# A minibinder against a Cytophagales association-domain protein

The starting design is a 92-residue minibinder that lays a strand and a helix against its target, a Cytophagales protein containing a calcium/calmodulin-dependent protein kinase II association domain.

Target sequence: MKIVLLGVAVWLGTVTGSLAQSDQEAIKQVLRDETEGFFKRDKARWAGAWAHKPYVHFAANLYGGDFMLIKGWNNLEKQFANQFKSSKLTDKVTVQNANYTIHQNGSMAFVTYDQTLLDSHGKTTSKESRVLEKLDGRWKIINVVALTNLKDFGLAQQAK

Starting design: KIRLDADPLDKDTVDLKISITDDDDDDDNPDIEFYSRISKKEYEEMKKNDPALQKMMKKMMKLAENSDSPLVGFMLFFLFHFLFFFFLRRRE

Backbone model:
Amino acid sequence: MKIVLLGVAVWLGTVTGSLAQSDQEAIKQVLRDETEGFFKRDKARWAGAWAHKPYVHFAANLYGGDFMLIKGWNNLEKQFANQFKSSKLTDKVTVQNANYTIHQNGSMAFVTYDQTLLDSHGKTTSKESRVLEKLDGRWKIINVVALTNLKDFGLAQQAK
Amino acid sequence: KIRLDADPLDKDTVDLKISITDDDDDDDNPDIEFYSRISKKEYEEMKKNDPALQKMMKKMMKLAENSDSPLVGFMLFFLFHFLFFFFLRRRE
């Protein structure tokens, strides 16, 4: 009886939290799951934030002003798989998302926001653009554009 | 299939594009694209031999070692991954 009561209490708490969450709050949580999942090396949390579709797209600038584009979930998962192997990349990273602009039209959402990432060596900031699609009642990322301010990150480290 | 395009930007600089295409699907559009702007001198050194490539890798590894930052590691991983893989593959 005690085990059953604990199971019910946990289940009811989870359901209650989900029922209070708006589409906007669900979208924000998916965006946090993608970034926090990646830096915590939680592959299931990271992958769960994405639509597993051939039309997903990822674009980002990199250190030194380089940039890359990845099309398709299979390619995205494959390219990021090596990042989940390294324990050195699991050092503590704090993710702070702010200043959301969410434009929703039916099952699609276009989102822009500010992201700050903090670790023991400093911070980076980026301007994020995300497109999400509601699939089977759940919001999933289908497009990422991440424009990182490399001045704050690269210049501070190079100047040392 | 991996393809490299190197376009001169000016007398000292090259725009490098690395494209990866799925062999079984869309030959017209690459699935993965990486863009980098490097010095012509660095490009030619990396094409020539292992010492130039090893020097570049050592420099990149020193930057990673001087930063224990996962953010730097993420950025350097993709840069290192595409340059190292492409130039080593070309030598084989």
């Amino acid at each position: 009886m005690k085990i059953v009561l604990l199971g019910v209490a946990v289940w009811l708490g989870t359901v209650t939290g989900s029922l209070a969450q708006s589409d906007q709050e669900a979208i924000k949580q998916v965006l946090r799951d993608e970034t926090e999942g990646f830096f915590k090396r939680d592959k299931a949390r990271w992958a769960g934030a994405w639509a597993h579709k051939p039309y997903v797209h990822f674009a980002a600038n990199l250190y030194g002003g380089d940039f890359m584009l990845i099309k398709g979930w299979n390619n995205l998962e494959k390219q990021f798989a090596n990042q989940f192997k390294s324990s050195k990349l699991t050092d503590k990273v704090t993710v702070q998302n702010a200043n959301y602009t969410i434009h929703q039209n039916g099952s699609m959402a276009f989102v822009t926001y500010d992201q700050t990432l903090l670790d023991s060596h400093g911070k980076t900031t980026s301007k994020e653009s995300r497109v999400l699609e509601k699939l089977d009642g759940r919001w999933k990322i289908i497009n990422v554009v991440a424009l990182t301010n490399l001045k704050d990150f690269g210049l501070a480290q190079q100047a040392k | 299939k991996i393809r490299l395009d190197a376009d001169p930007l000016d007398k000292d600089t090259v725009d490098l594009k690395i494209s990866i295409t799925d062999d079984d699907d869309d030959d017209d559009n690459p699935d993965i694209e990486f863009y980098s702007r490097i010095s012509k001198k660095e490009y030619e050194e990396m094409k020539k031999n292992d010492p130039a490539l090893q020097k570049m890798m050592k420099k990149m590894m020193k930057l990673a070692e001087n930063s224990d930052s996962p953010l730097v590691g993420f950025m350097l991983f993709f840069l290192f991954h595409f340059l190292f893989f492409f130039f080593l593959r070309r030598r084989e």

The binder's third strand, around Asp31 to Ser36, pairs with a target strand through backbone hydrogen bonds to Phe67, Leu69 and Lys71. Its third helix, from Pro70 onward, rests on a largely hydrophobic target surface that includes Phe38, Phe39, Leu62, Met68 and Phe80. All structures and binding outcomes here are computational estimates, and none has been measured.

Each design is made from the running best, initially the starting design, and compared with it. Replacements are always in the binder.

## The paired strand and its neighboring helix

The first design combines Y35F and S36L. Tyr35 packs against target Phe67 and Leu69, while Ser36 hydrogen-bonds to target Asp66. Set against the running best, the variant is predicted to bind less well, and no reliable pose emerges. Leucine cannot make serine's side-chain hydrogen bond, which may matter, though Tyr35 loses its hydroxyl too.

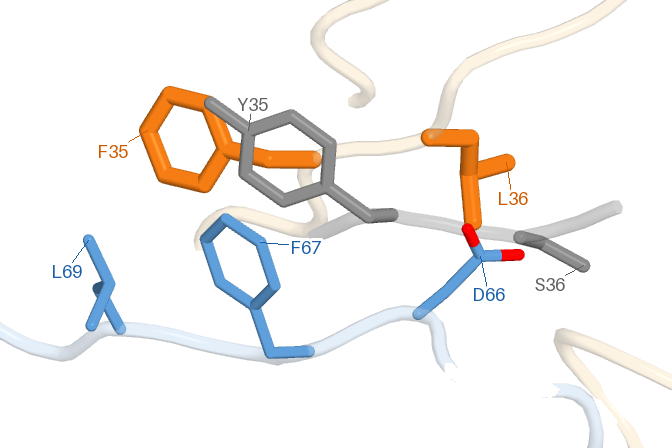
Y35F and S36L beside target Asp66, Phe67 and Leu69, with old side chains gray, new ones orange and target residues blue. Dashes in these pictures mark polar contacts in a single prediction; only those that persist from model to model count as bonds in the text.

Y35I comes with F77W, changing the same strand tyrosine and a helix phenylalanine that touches target Asn82 and Gln83. Swapped into the running best, the pair impairs predicted binding and leaves the placement uncertain. Isoleucine may cover the target strand less well than a flat ring, or tryptophan may be too bulky.

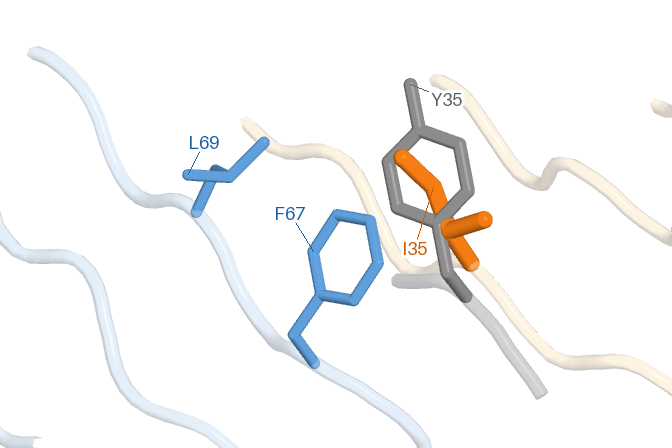
Y35I with target Phe67 and Leu69.

Next are L71Y and F82W, both in the helix. Leu71 sits among target Phe39, Val93, Leu117 and Thr124; Phe82 only grazes target Gln79. The predicted effect is unfavorable, with no dependable pose. A rigid, polar-tipped tyrosine may fit poorly where leucine nestles, but the tryptophan could also contribute.

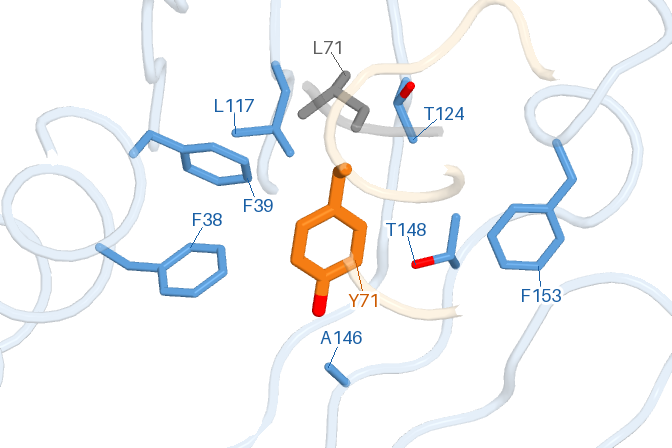
L71Y amid target residues including Phe39, Leu117 and Thr124.

E33W joins Y35F. Glu33 and Tyr35 pair by their backbones with target Leu69 and Phe67 respectively, and both pack against Leu69. These replacements likely make a looser binder than the running best, and its position is unresolved. Both residues keep their backbone bonding groups, so the side chains presumably matter as well.

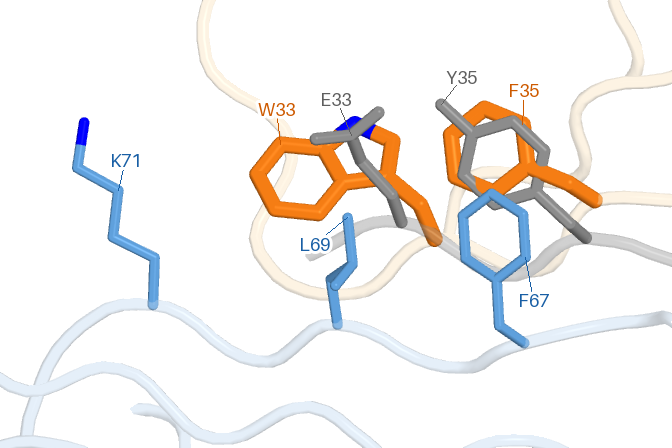
E33W and Y35F along target Phe67, Leu69 and Lys71.

D31V and S36R alter opposite ends of the strand, where Asp31 makes a backbone bond to target Lys71 and Ser36 bonds to target Asp66. Computed binding is inferior, without a trustworthy pose. Arginine might seem a natural partner for aspartate, but it is much longer than serine, and valine meanwhile removes a negative charge near the target lysine.

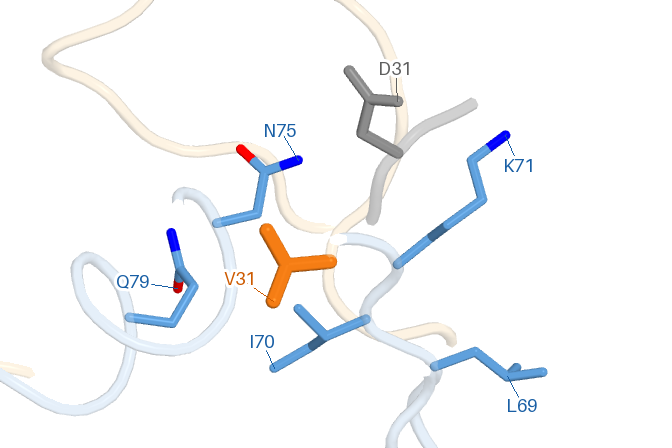
D31V, overlaid on the earlier pose, near target Leu69, Ile70 and Lys71.

## The loops and the helix flank

N29D and S69N both lie in loops. Asn29 brushes target Lys71, while Ser69, just before the helix, hydrogen-bonds to target Asp119 and touches His121. The change weakens predicted binding, and the binder cannot be placed with confidence. Asparagine can also donate a hydrogen bond, but perhaps not at serine's short reach.

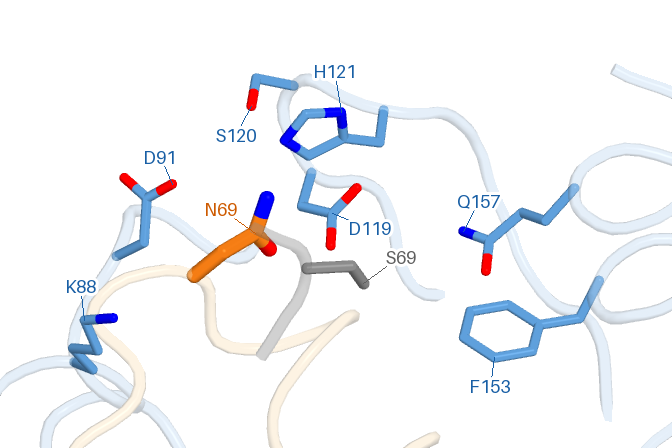
S69N, overlaid on the earlier pose, near target Asp119, Ser120 and His121.

S69V changes that serine again, alongside F34T, which replaces a strand ring lying against target Leu62 and Asp66. The prediction is unfavorable and offers no firm pose. Valine lacks the hydroxyl and threonine offers much less hydrophobic surface, so either loss could be responsible.

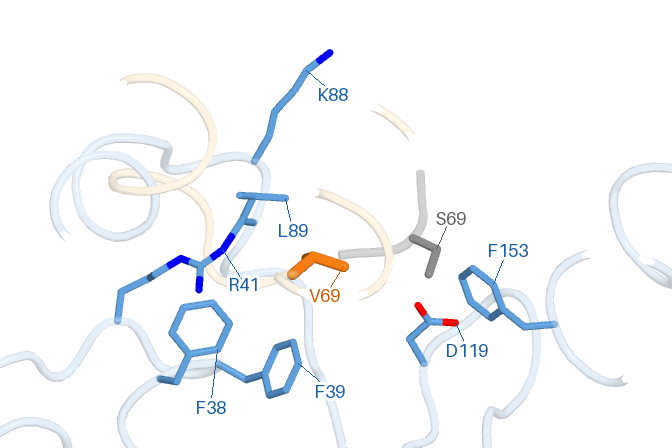
S69V, overlaid on the earlier pose, with target residues including Lys88, Leu89 and Asp119.

S36E is paired with H81F. Ser36 is the partner of target Asp66, and His81 makes only glancing contact with target Gln79. The binder is expected to be looser, with no settled placement. Glutamate could repel Asp66; more broadly, leucine, arginine and glutamate may all be too large here, although none is tested alone.

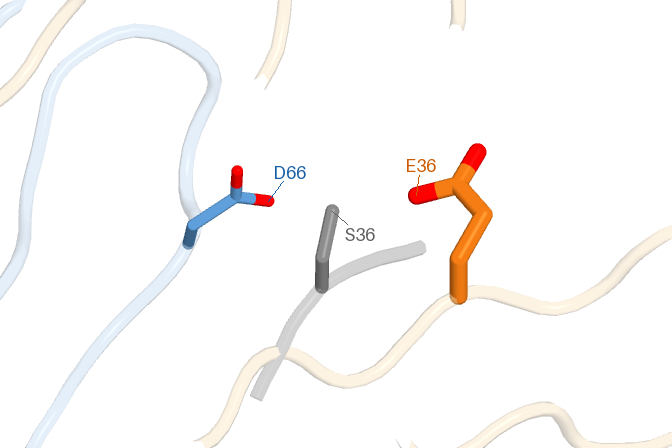
S36E, overlaid on the earlier pose, beside target Asp66.

V72L and L79Q both sit in the helix, where Val72 touches target Phe153 and Leu79 scarcely reaches target Asp66. Against the running best, predicted binding is far superior, and both replacements are carried forward.

Leu72 keeps the Phe153 contact and also reaches target Tyr63. The binder's new Gln79 packs against Tyr63 and Asp66 and hydrogen-bonds to the latter. Elsewhere, binder Phe74, Met75 and Phe78 gain target Met68, Leu150 and Gln83 respectively, while Leu71 leaves target Val93. A longer hydrophobic side chain and a polar partner for the aspartate plausibly seat the helix better, though their shares cannot be separated.

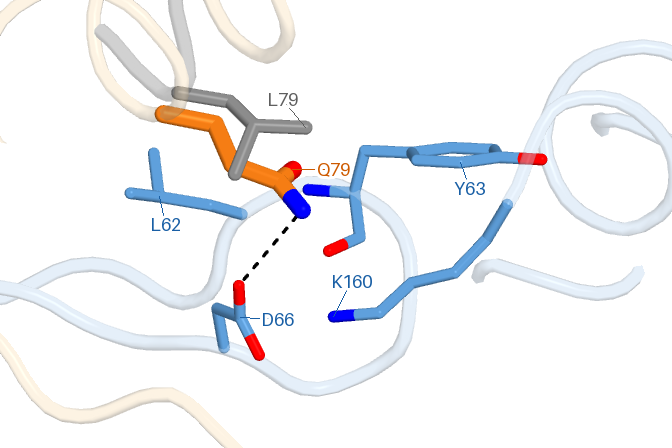
L79Q with target Leu62, Tyr63, Asp66 and Lys160.

## The aromatic patch and the strand beside it

S36L now accompanies F74Y. Ser36 still bonds to target Asp66, and Phe74 lies among target Phe38, Met68, Phe80 and Gln83. The pair sharply impairs predicted binding, and no credible pose remains. Tyrosine may push a hydroxyl into greasy surroundings, but S36L has already appeared in a weaker design, so the cause stays open.

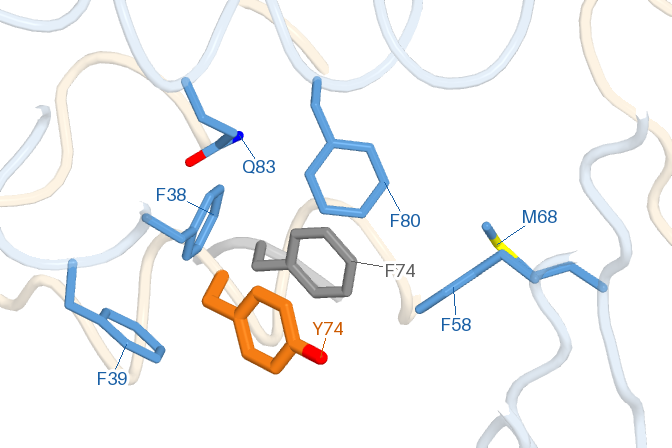
F74Y among target residues including Phe38, Met68 and Phe80.

D31L and D68K replace two aspartates. Asp31 pairs with the backbone of target Lys71; Asp68 forms a salt bridge with target Lys88 and touches His121. The computed effect is strongly unfavorable, and the binder shifts. Leu31 rests against target Asn75, Lys78 and Gln79, losing its strand bond, while Lys68 makes a backbone hydrogen bond to target Thr90. New contacts form nearby, but apparently do not repay the lost pairing and salt bridge.

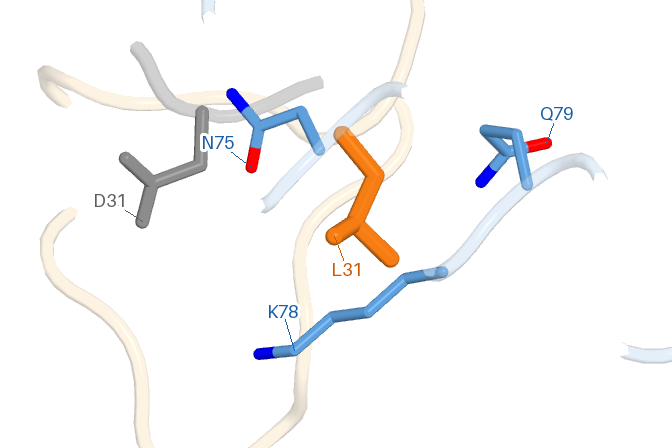
D31L by target Asn75, Lys78 and Gln79, with the old binder overlaid on the new pose.

E33D and F78M follow. Glu33 lies against target Leu69, and Phe78 contacts target Leu62, Met68, Gln79, Phe80 and Gln83. Together they likely make a much looser binder, whose pose is uncertain. Methionine may not fill the space of the ring, and aspartate is both shorter than glutamate and less suited to strands.

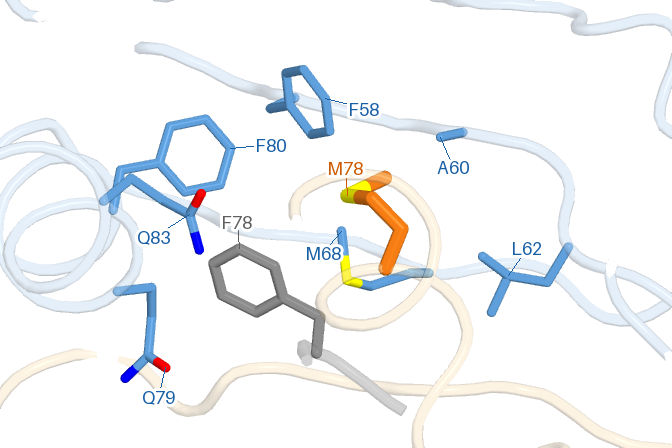
F78M among target residues including Leu62, Met68 and Phe80.

F74M and F77P remove two helix rings: Phe74 from the patch around target Phe38, Met68 and Phe80, and Phe77 from beside target Asn82. The variant's modelled binding is inferior. Met74 touches only target Phe38 and Phe39, Pro77 just skims target Gln83, and binder Met75 loses target Tyr63. Reduced packing may contribute, as may proline's tendency to disrupt a helix.

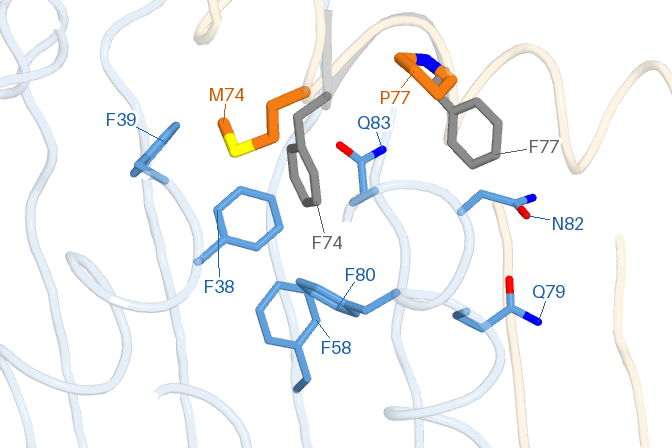
F74M and F77P with target residues including Phe38, Phe39, Asn82 and Gln83.

## The opening turns of the helix

P70A is combined with F74W. Pro70 touches target Phe39, Val93 and Asp119, while Phe74 occupies the same aromatic patch. The change boosts predicted binding, giving a new running best.

Ala70 keeps Phe39 and makes a backbone hydrogen bond to Asp119, plausibly because alanine has the amide hydrogen that proline lacks. Binder Leu71 gains target Val93, Asp119 and Lys123 but loses Phe153. Trp74 touches only target Phe38 and Phe39, much as methionine does, so its own contacts do not explain the improvement.

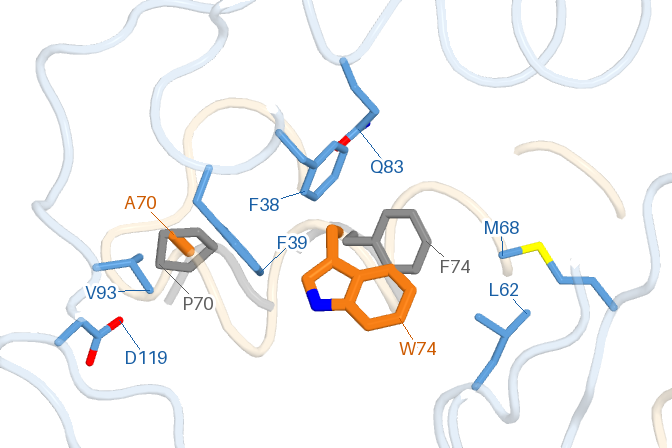
P70A and F74W with target residues including Phe38, Phe39 and Asp119.

L71M comes with W74F, which restores the original ring. Leu71 currently contacts target residues including Phe39, Val93, Leu117 and Thr124, and Trp74 lies against target Phe38 and Phe39. The predicted effect is favorable, and this design becomes the running best.

Met71 packs against target Leu117, Thr124 and Phe153, and Phe74 against target Phe38, Phe58, Met68 and Phe80. The backbone of binder Asp68 now bonds to target Ser120 and to the backbone of His121. Phenylalanine seems to settle into the patch more fully than tryptophan, and flexible methionine may adapt where tyrosine cannot, but neither effect is isolated.

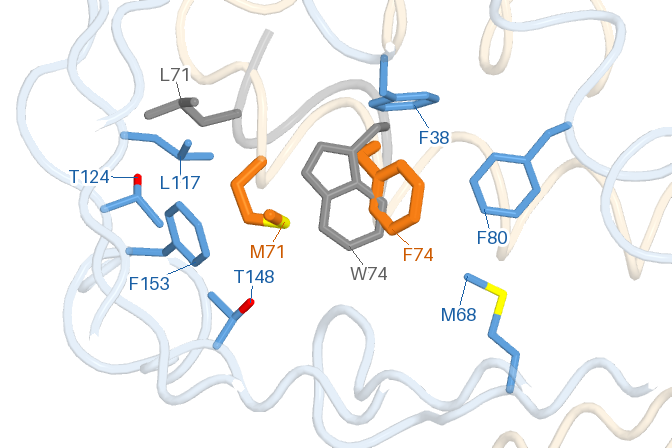
L71M and W74F with target residues including Phe38, Phe80, Leu117 and Phe153.

M75Q is paired with F82V. Met75 lies among target Leu62, Tyr63, Leu150 and Phe153, and Phe82 rests on target Met68. This likely makes a far looser binder. Gln75 hydrogen-bonds to the backbone of target Asn61 but loses Leu150, Val82 hardly reaches Met68, and binder Phe74 loses Met68 too. The new bond probably cannot compensate for a polar group in a hydrophobic site and thinner packing.

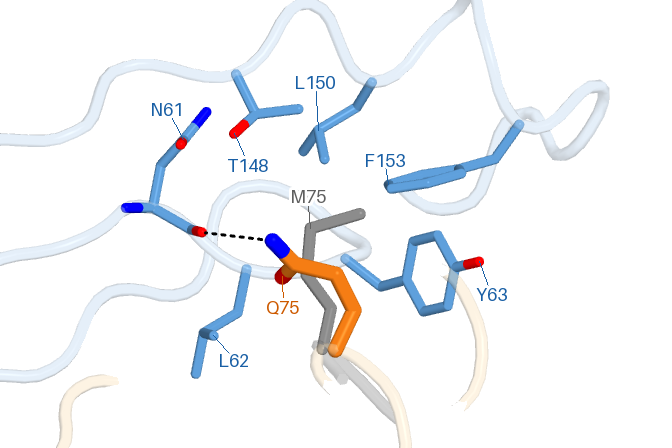
M75Q among target residues including Asn61, Leu62, Tyr63 and Leu150.

## What the target asks of a binder

The best design overall carries P70A, L71M, V72L and L79Q, with phenylalanine back at position 74. It has a confidently modelled interface and is predicted to bind far better than the starting design.

Final design: KIRLDADPLDKDTVDLKISITDDDDDDDNPDIEFYSRISKKEYEEMKKNDPALQKMMKKMMKLAENSDSAMLGFMLFFQFHFLFFFFLRRRE

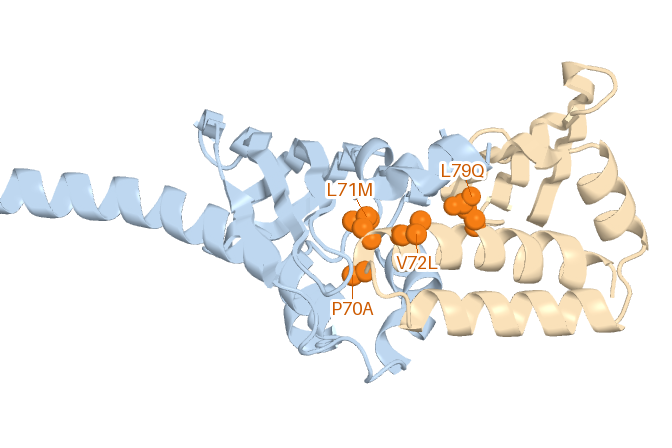
The final complex, with the target pale blue, the binder pale orange and side chains that differ from the start as orange spheres.

Because replacements come in pairs, the lessons for single positions are inferences. The predictions favor keeping the binder strand from Asp31 to Ser36 paired with target Phe67, Leu69 and Lys71, with rings at positions 34 and 35 and a small hydrogen-bonding serine facing target Asp66.

In the binder helix, they favor phenylalanines at 74 and 78 against target Met68 and Phe80, and nonaromatic hydrophobic side chains, Met71, Leu72 and Met75, around target Phe153. At the margins, they favor polar partners for the target's aspartates: glutamine at 79 for Asp66, and a free backbone amide at 70 for Asp119, with Asp68 and Ser69 retained just before it.

They argue against larger side chains at binder positions 36 and 69, a positive charge at 68, tyrosine at 71 or 74, a polar residue at 75, proline at 77, and smaller substitutes for the rings at 78 and 82.